Target, a bacterial RelE/ParE family toxin from a type II toxin-antitoxin system: MLTCAMSHEIEYFHPRILKDIEAWPESIKIDYARLIELLMDYGPDLRMPHSKAMGNGLFEIRPKGKAGIGRAFFCFMQGKRIVILHAFIKKTQSTPKKELLIARKRMKEITHG

Starting antibody Fv: VH: QVQLQESGPGLVKPSETLSLTCTVSGFIKRYDLLHWVRQAPGKGLEWLGVIIYSFVTLYNTPFTSRLTISVDTSKNQFSLKLSSVTAADTAVYYCAREAPSEDYHWGQGTLVTVSS VL: EIVLTQSPDFQSVTPKEKVTITCRASQSGFILVHWYQQKPDQSPKLLIKHTSTLQSGIPSRFSGSGSGTDFTLTINSLEAEDAATYYCQQVSDDSFTFGQGTKLEIK

Modelled complex:
């Protein structure tokens, strides 16, 4: 049984990421909000199928809806902070390498300067 | 301490629009799930819908044509409008705020009677 | 559409006994359930969040579990104040509907 811990806080690497997500189809946004609640409740303890580790401290959630699949990359920071680094909608299972590289570059900028 | 309080008319005539407001004593936050739920006398809980702060709304399928849920963050309120009501819409109406961790609260409920 | 069906609809129980209430989803999916207690003339009270997470202030005799299509609420050693109606609620990408409820009474 998972115990309910103090909630984590969601931050965005850039405000445009949130604006892009707000323009997503409704069904995907509902699932995004649901996954964000789980992520805020459980943080690093959240596991598959809700959250996927991408290696080297990068993680992904995949909000799914009738209109497709969103993808949001994030990392954990000190002080129970979760930073959403990059988000997009793709209809394929594979993650394009360019999207992953964007996320890893942004993570490096906020963790090491 | 977050508290929720439903308000609105207790009596509504058939074919009219039922309108309720839920006032939240704390801030409505971006990812809060703001639910409306009802319970007909002697019956079970029926989920009506949810609004996630200006982000998205979702309605239970039977209500999609009659139900509107909205939020006014400047007043810390969210509202329900249910059009074309009948006696079958007589129920106690609850608002609820679902938030991360321990921040999940229900209002005390308000009875709405649909009668001529 | 996923429908939740609770069992039993009603149960009369002796204090100190173990009680199990089930909530069955009509099809499998990536759903979680919340469990609520409701006493007469009161608002529902959240007991278990996300299938298994016990809420603060809820006695440890309550627990939740489940996977796939089958979810359970367990009350170990029932107390008189546990007489109430219990509901499960699905949490999914398109629905937050409730099961029909289970009424527990004390013998």
């Amino acid at each position: 049984m998972l115990t309910c811990a103090m909630s984590h806080e969601i931050e965005y690497f850039h405000p445009r990421i949130l604006k892009d997500i707000e323009a997503w189809p409704e069904s995907i946004k509902i699932d995004y909000a649901r996954l964000i609640e789980l992520l805020m409740d459980y943080g690093p303890d959240l596991r598959m199928p809700h959250s996927k580790a991408m290696g080297n401290g990068l993680f992904e959630i995949r909000p799914k809806g009738k209109a497709g699949i969103g993808r949001a990359f994030f990392c954990f920071m000190q002080g129970k902070r979760i930073v959403i680094l990059h988000a997009f909608i793709k209809k394929t299972q594979s993650t394009p390498k360019k999207e992953l590289l964007i996320a890893r570059k942004r993570m490096k900028e906020i963790t090491h300067g | 301490q977050v508290q929720l309080q439903e308000s609105g008319p207790g009596l509504v005539k058939p074919s009219e629009t039922l309108s309720l407001t839920c006032t939240v004593s704390g801030f409505i936050k971006r990812y809060d799930l703001l639910h409306w739920v009802r319970q007909a006398p002697g019956k079970g809980l029926e989920w009506l819908g949810v609004i996630i702060y200006s982000f998205v709304t979702l309605y239970n399928t039977p209500f999609t044509s009659r139900l509107t849920i909205s939020v006014d963050t400047s007043k810390n309120q969210f509202s329900l409008k249910l059009s074309s009501v009948t006696a079958a819409d007589t129920a106690v109406y609850y608002c609820a705020r679902e938030a991360p961790s321990e921040d999940y609260h229900w209002g005390q409920g308000t009875l709405v009677t649909v009668s001529s | 559409e996923i429908v939740l069906t609770q069992s039993p609809d009603f149960q009369s129980v002796t204090p100190k006994e173990k009680v199990t209430i089930t909530c069955r989803a009509s099809q499998s999916g990536f759903i979680l359930v919340h469990w609520y207690q409701q006493k007469p003339d009161q608002s529902p009270k959240l007991l278990i969040k996300h299938t298994s997470t016990l809420q603060s202030g809820i006695p440890s005799r309550f627990s939740g579990s489940g996977s796939g299509t089958d979810f359970t609420l367990t009350i170990n050693s029932l107390e008189a104040e546990d007489a109430a109606t219990y509901y499960c609620q699905q949490v999914s990408d398109d629905s937050f509907t409730f099961g029909q409820g289970t009424k527990l009474e004390i013998k």

The site was largely helical, running from L18 to Y42, with strand residues I10 and Y12 and loop residues P49 and H50 alongside. It mixed hydrophobic side chains (I30, I36, L38, M40) with many acidic ones (E22, E26, D31, E37, D41). Antibody residues are marked VH or VL, unmarked residues belong to the target, and numbering is sequential along each chain. All structures and binding outcomes were computed, with nothing measured.

Step 1 was VL F30->V in CDR-L1, where the phenylalanine rested against P49. The mutation was predicted to be tolerated but brought no gain, so the parent sequence, the best design so far, stayed the same. Valine made no lasting contact, which suggested that the ring's packing had contributed little.

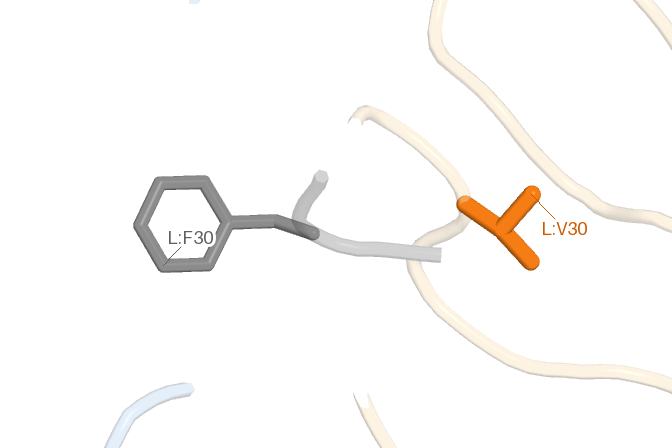
VL F30->V, with the old side chain in gray and the new in orange; target residues, blue in close-ups, are too distant to be drawn here. These views use one predicted model apiece and draw its polar contacts as dashes; only those that persist from model to model count as bonds in the text.

Step 2, VL D93->S, replaced a CDR-L3 aspartate that lay against D31. The modelled interaction got stronger, and the mutation was kept. Serine still touched D31, so the likely benefit was relief of repulsion between neighbouring carboxylates.

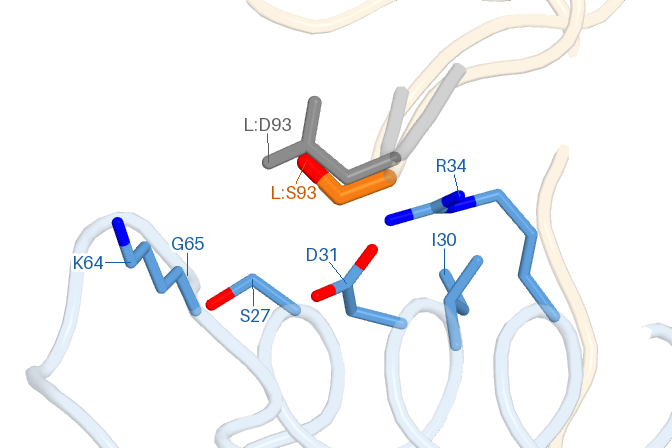
VL D93->S near target D31, R34 and K64.

Step 3 tried VH S101->G in CDR-H3. The serine hydrogen-bonded to the backbone of S7 and, through its own backbone, to D41. The variant was predicted to bind better and became the parent sequence. Glycine kept only the D41 bond, so the contacts did not explain the gain.

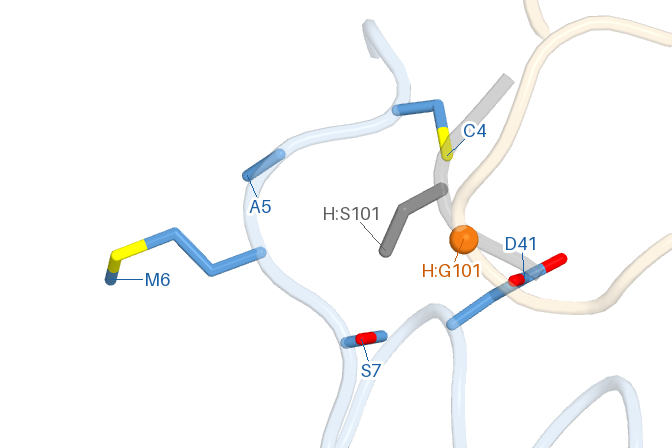
VH S101->G beside target A5, S7 and D41.

Step 4 combined VH V56->A / VL F30->D. The CDR-H2 valine sat against E26, K29 and I30, while the phenylalanine by now only grazed K64. The pair was predicted to strengthen binding, and both were carried forward. Alanine kept the valine's partners, and aspartate touched P49 and formed a salt bridge with K64. VH T57 gained hydrogen bonds to E26, although VH F55 left I21 and Y32, and VL K49 lost its salt bridge to E37. Either the new charge pair or a closer approach of CDR-H2 could have been responsible.

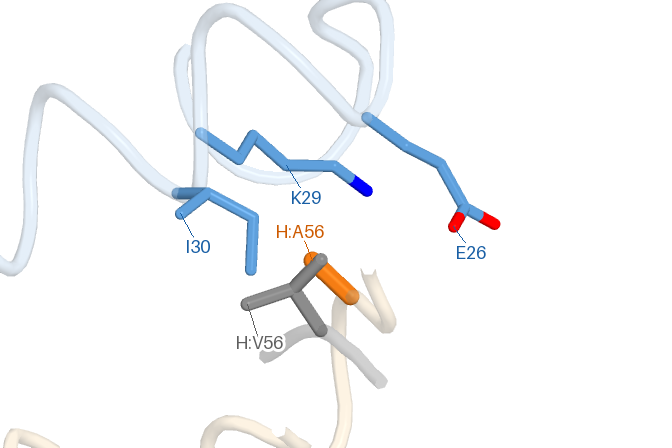
VH V56->A among target E26, K29 and I30.

Step 5 paired VH L58->W / VL H50->G. The CDR-H2 leucine touched I30, and the CDR-L2 histidine nestled among E37, L38 and Y42, hydrogen-bonding to the tyrosine. The modelled interaction got much weaker, and both were dropped. Tryptophan reached S27 as well as I30, but glycine made no steady contact. Emptying the histidine's site was a plausible cause, though its effect could not be separated from the tryptophan's.

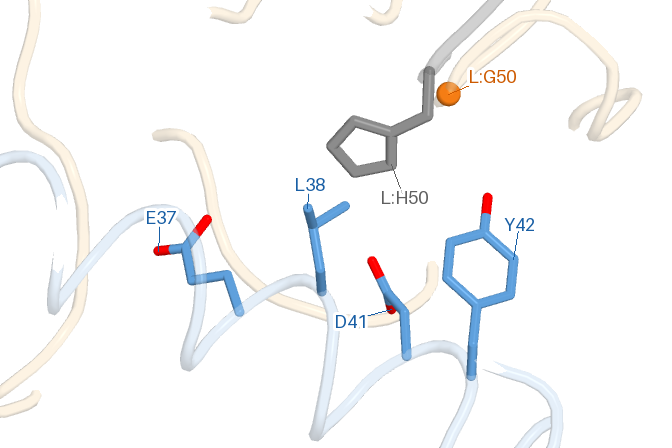
VL H50->G facing target E37, L38, D41 and Y42.

Step 6 introduced VH I52->Q / VH P100->W. The CDR-H2 isoleucine contacted K29, I30 and A33, and the CDR-H3 proline lay on E37 and M40. This variant was far inferior by the score and was set aside. It could not be placed reliably on the target, leaving no contacts to interpret. A polar amide in a nonpolar spot, or a bulky ring replacing a loop-shaping proline, might have spoiled the fit.

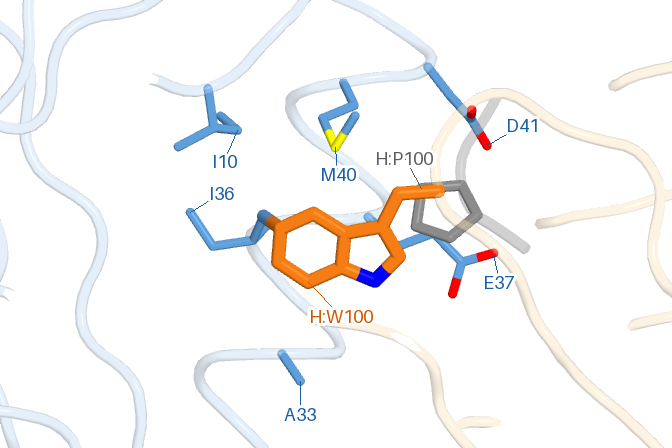
VH P100->W with target I36, E37, M40 and D41.

Step 7 was VL T53->F, at a CDR-L2 threonine that both touched Y42 and hydrogen-bonded to it. The mutation was predicted to be damaging and was not kept. Phenylalanine still met Y42 but had no hydroxyl for the bond, a likely cost. Contacts also shifted elsewhere: VH A56 and the VH T57 side chain let go of E26, VH Y104 stopped packing against E37, and VH F55 returned to I21 and Y32.

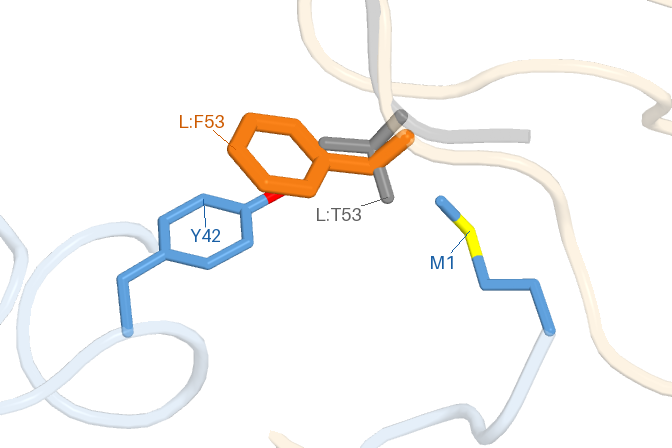
VL T53->F next to target M1 and Y42.

Step 8, VL T53->S, changed the same partner of Y42. It was predicted to weaken binding, so threonine stayed. Serine preserved the hydrogen bond but lost the packing, and the distant shifts of step 7 recurred. Together, these steps suggested that the position needed both threonine's hydroxyl and its methyl group.

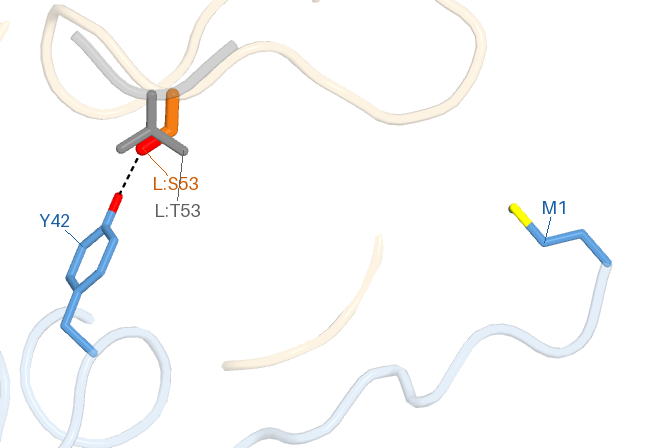
VL T53->S next to target M1 and Y42.

Step 9 made VH T57->N in CDR-H2, where threonine held E26 through both backbone and side chain. The variant was predicted to bind worse and was discarded. Only the backbone bond survived, probably because the longer amide could not stand in for the hydroxyl's geometry.

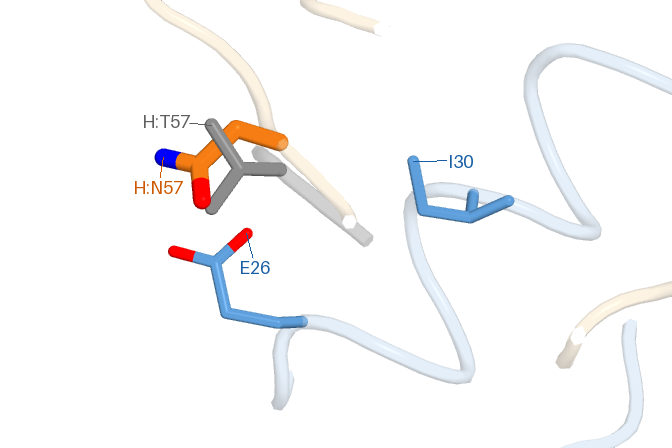
VH T57->N beside target E26 and I30.

Step 10 tested VL H50->Y, replacing the histidine that contacted E37, L38 and Y42. The modelled interaction got weaker, and histidine was retained. Tyrosine still touched L38 and Y42 but hydrogen-bonded to E37 instead of Y42, while VH Y104 lost its own bond to E37. The smaller imidazole seemed a better match for this polar network.

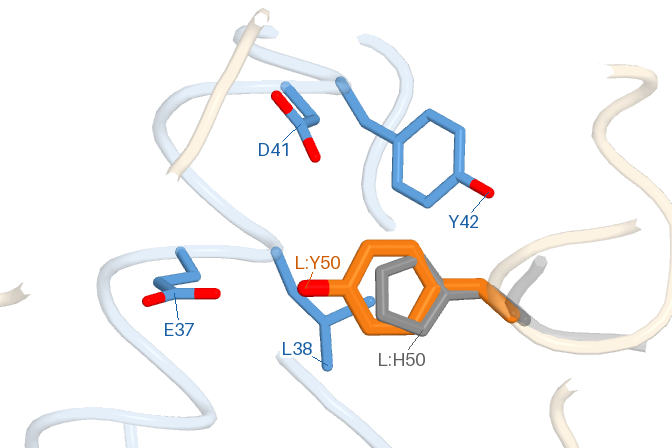
VL H50->Y among target E37, L38, D41 and Y42.

Step 11 was VH Y104->K, at a CDR-H3 tyrosine that leaned on E37 and hydrogen-bonded to it. Predicted binding was about the same, and the parent sequence stood. Lysine found no stable partner despite the nearby acid. VH L33 picked up contacts with R34 and E37, which may have offset the loss.

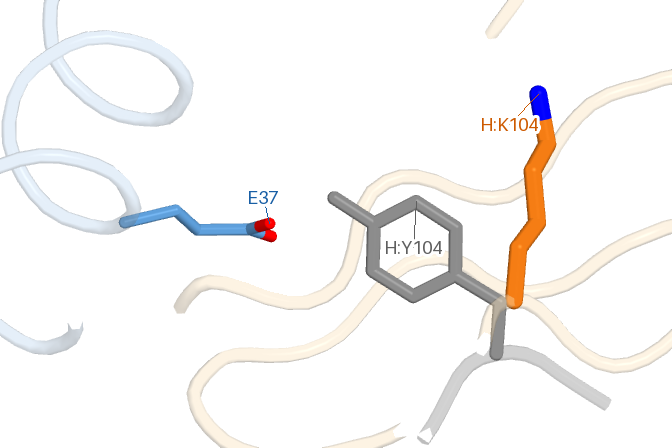
VH Y104->K near target E37.

Step 12, VL S93->D, restored aspartate where serine now touched both D31 and K64. The variant was predicted to bind far worse, so serine remained. Aspartate stayed against D31 without engaging K64, and the shifts of step 7 reappeared. As in step 2, repulsion between like charges was the probable explanation.

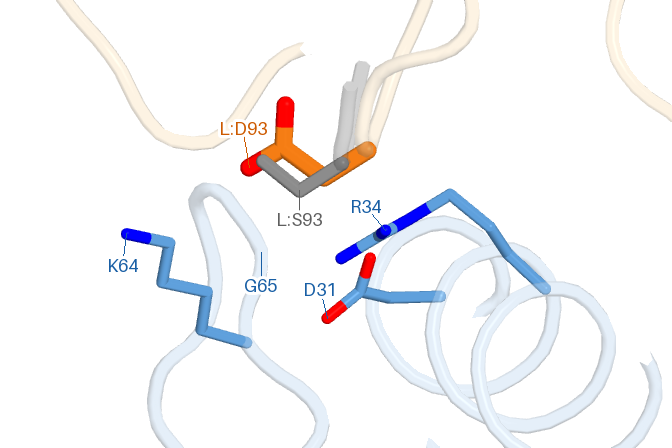
VL S93->D with target D31, R34, K64 and G65.

Step 13, VH G101->S, restored serine where glycine made a backbone hydrogen bond to D41. The two were about level by the score, and glycine was kept. Serine held the D41 bond and added bonds to S7 and the A5 backbone, while VH Y104 lost hold of E37. These changes may have cancelled out, and glycine's earlier advantage appeared to depend on context.

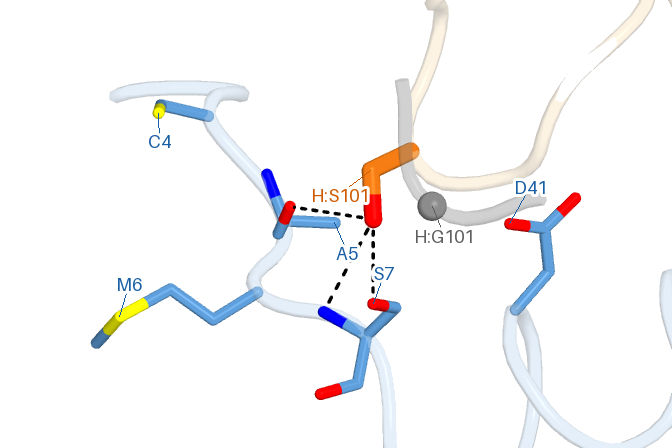
VH G101->S beside target A5, S7 and D41.

Step 14 tried VH L58->I, swapping the leucine against I30 for its isomer. The result was inferior by the score and was not carried forward. Isoleucine also touched I30, so the local contacts gave no explanation. Branching nearer the backbone may have disturbed CDR-H2, whose hold on E26 loosened again.

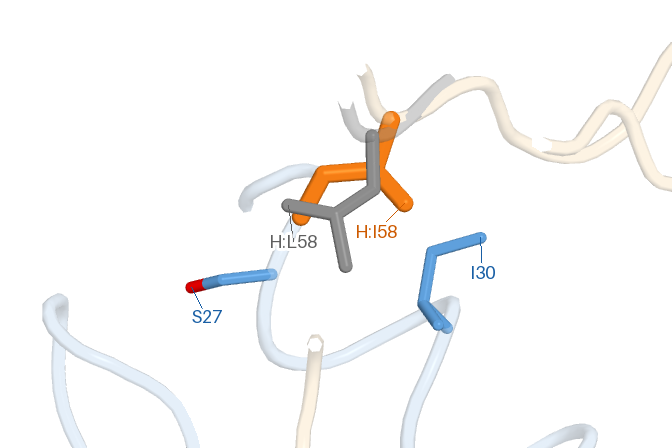
VH L58->I near target S27 and I30.

Step 15 was VH Y31->L in CDR-H1. The tyrosine lay against I10 and I36 and hydrogen-bonded to Y12. The mutation was predicted to weaken binding and was dropped. Leucine retained only I36, apparently lacking the reach and the hydroxyl needed to engage the strand.

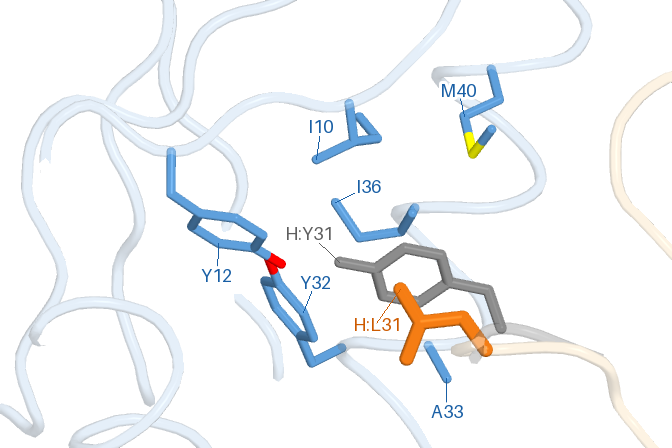
VH Y31->L facing target I10, Y12 and I36.

Step 16 made VH A56->Y, at the alanine tucked against E26, K29 and I30. It was predicted to be severely damaging, and alanine stayed. Tyrosine touched only K29, VH I52 lost I30, and VH T57 lost its side-chain bond to E26. The large ring probably pushed the loop away from the helix.

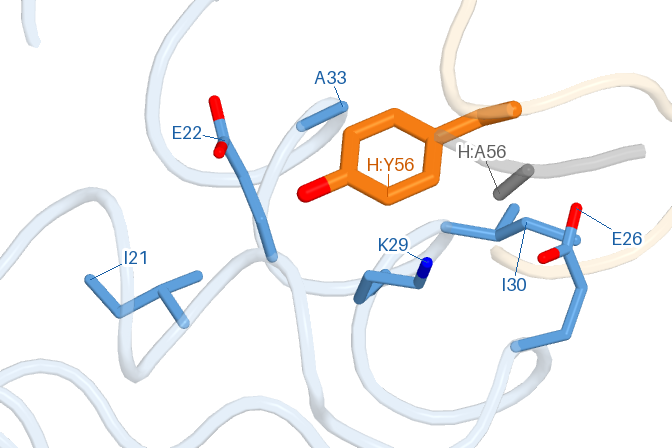
VH A56->Y among target E26, K29, I30 and A33.

Step 17, VH I52->T, changed the isoleucine that contacted K29, I30 and A33. The modelled interaction got much stronger, and the mutation was kept. Threonine only brushed I30 and A33, while VH L33 gained contact with R34. A smaller side chain may have eased crowding, though the contacts alone did not account for so large a gain.

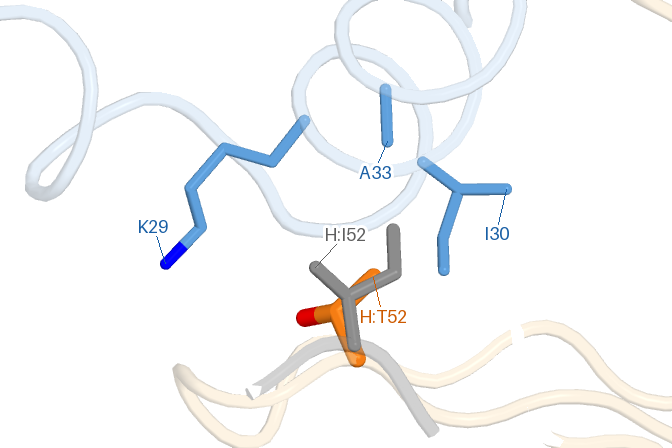
VH I52->T beside target K29, I30 and A33.

The best design overall carried VH I52->T / VH V56->A / VH S101->G / VL F30->D / VL D93->S. Its interface was modelled with confidence, and it was predicted to bind far better than the start.

Final sequence: VH: QVQLQESGPGLVKPSETLSLTCTVSGFIKRYDLLHWVRQAPGKGLEWLGVITYSFATLYNTPFTSRLTISVDTSKNQFSLKLSSVTAADTAVYYCAREAPGEDYHWGQGTLVTVSS VL: EIVLTQSPDFQSVTPKEKVTITCRASQSGDILVHWYQQKPDQSPKLLIKHTSTLQSGIPSRFSGSGSGTDFTLTINSLEAEDAATYYCQQVSSDSFTFGQGTKLEIK

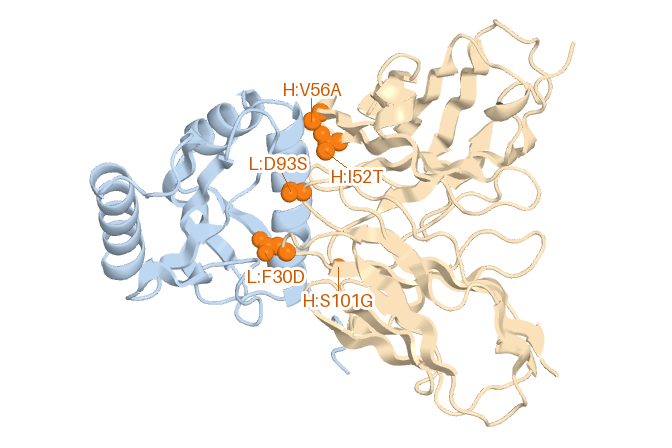
The whole final complex, with the target in pale blue, the binder in pale orange and side chains that differ from the start as orange spheres.

The predictions favored compact side chains facing the helix from E26 to A33: threonine at VH 52 and alanine at VH 56, supported by VH T57 bonding to E26 and VH L58 resting on I30. They also favored residues that combined packing with a hydrogen bond, namely VH Y31 at I10, Y12 and I36, and VL H50 and VL T53 at Y42. VL 93 did best with a neutral serine beside D31. Salt bridges joined VH R30 to E22, VL K49 to D41 and VL D30 to K64, and VH P100 covered E37 and M40, although none of these was tested in isolation. VH 101 and VH 104 were more forgiving. The changes to avoid, by these predictions, were an acid beside D31, a bulky ring at VH 56, and substitutions that gave up the hydrogen bonds to Y12, E26 or Y42.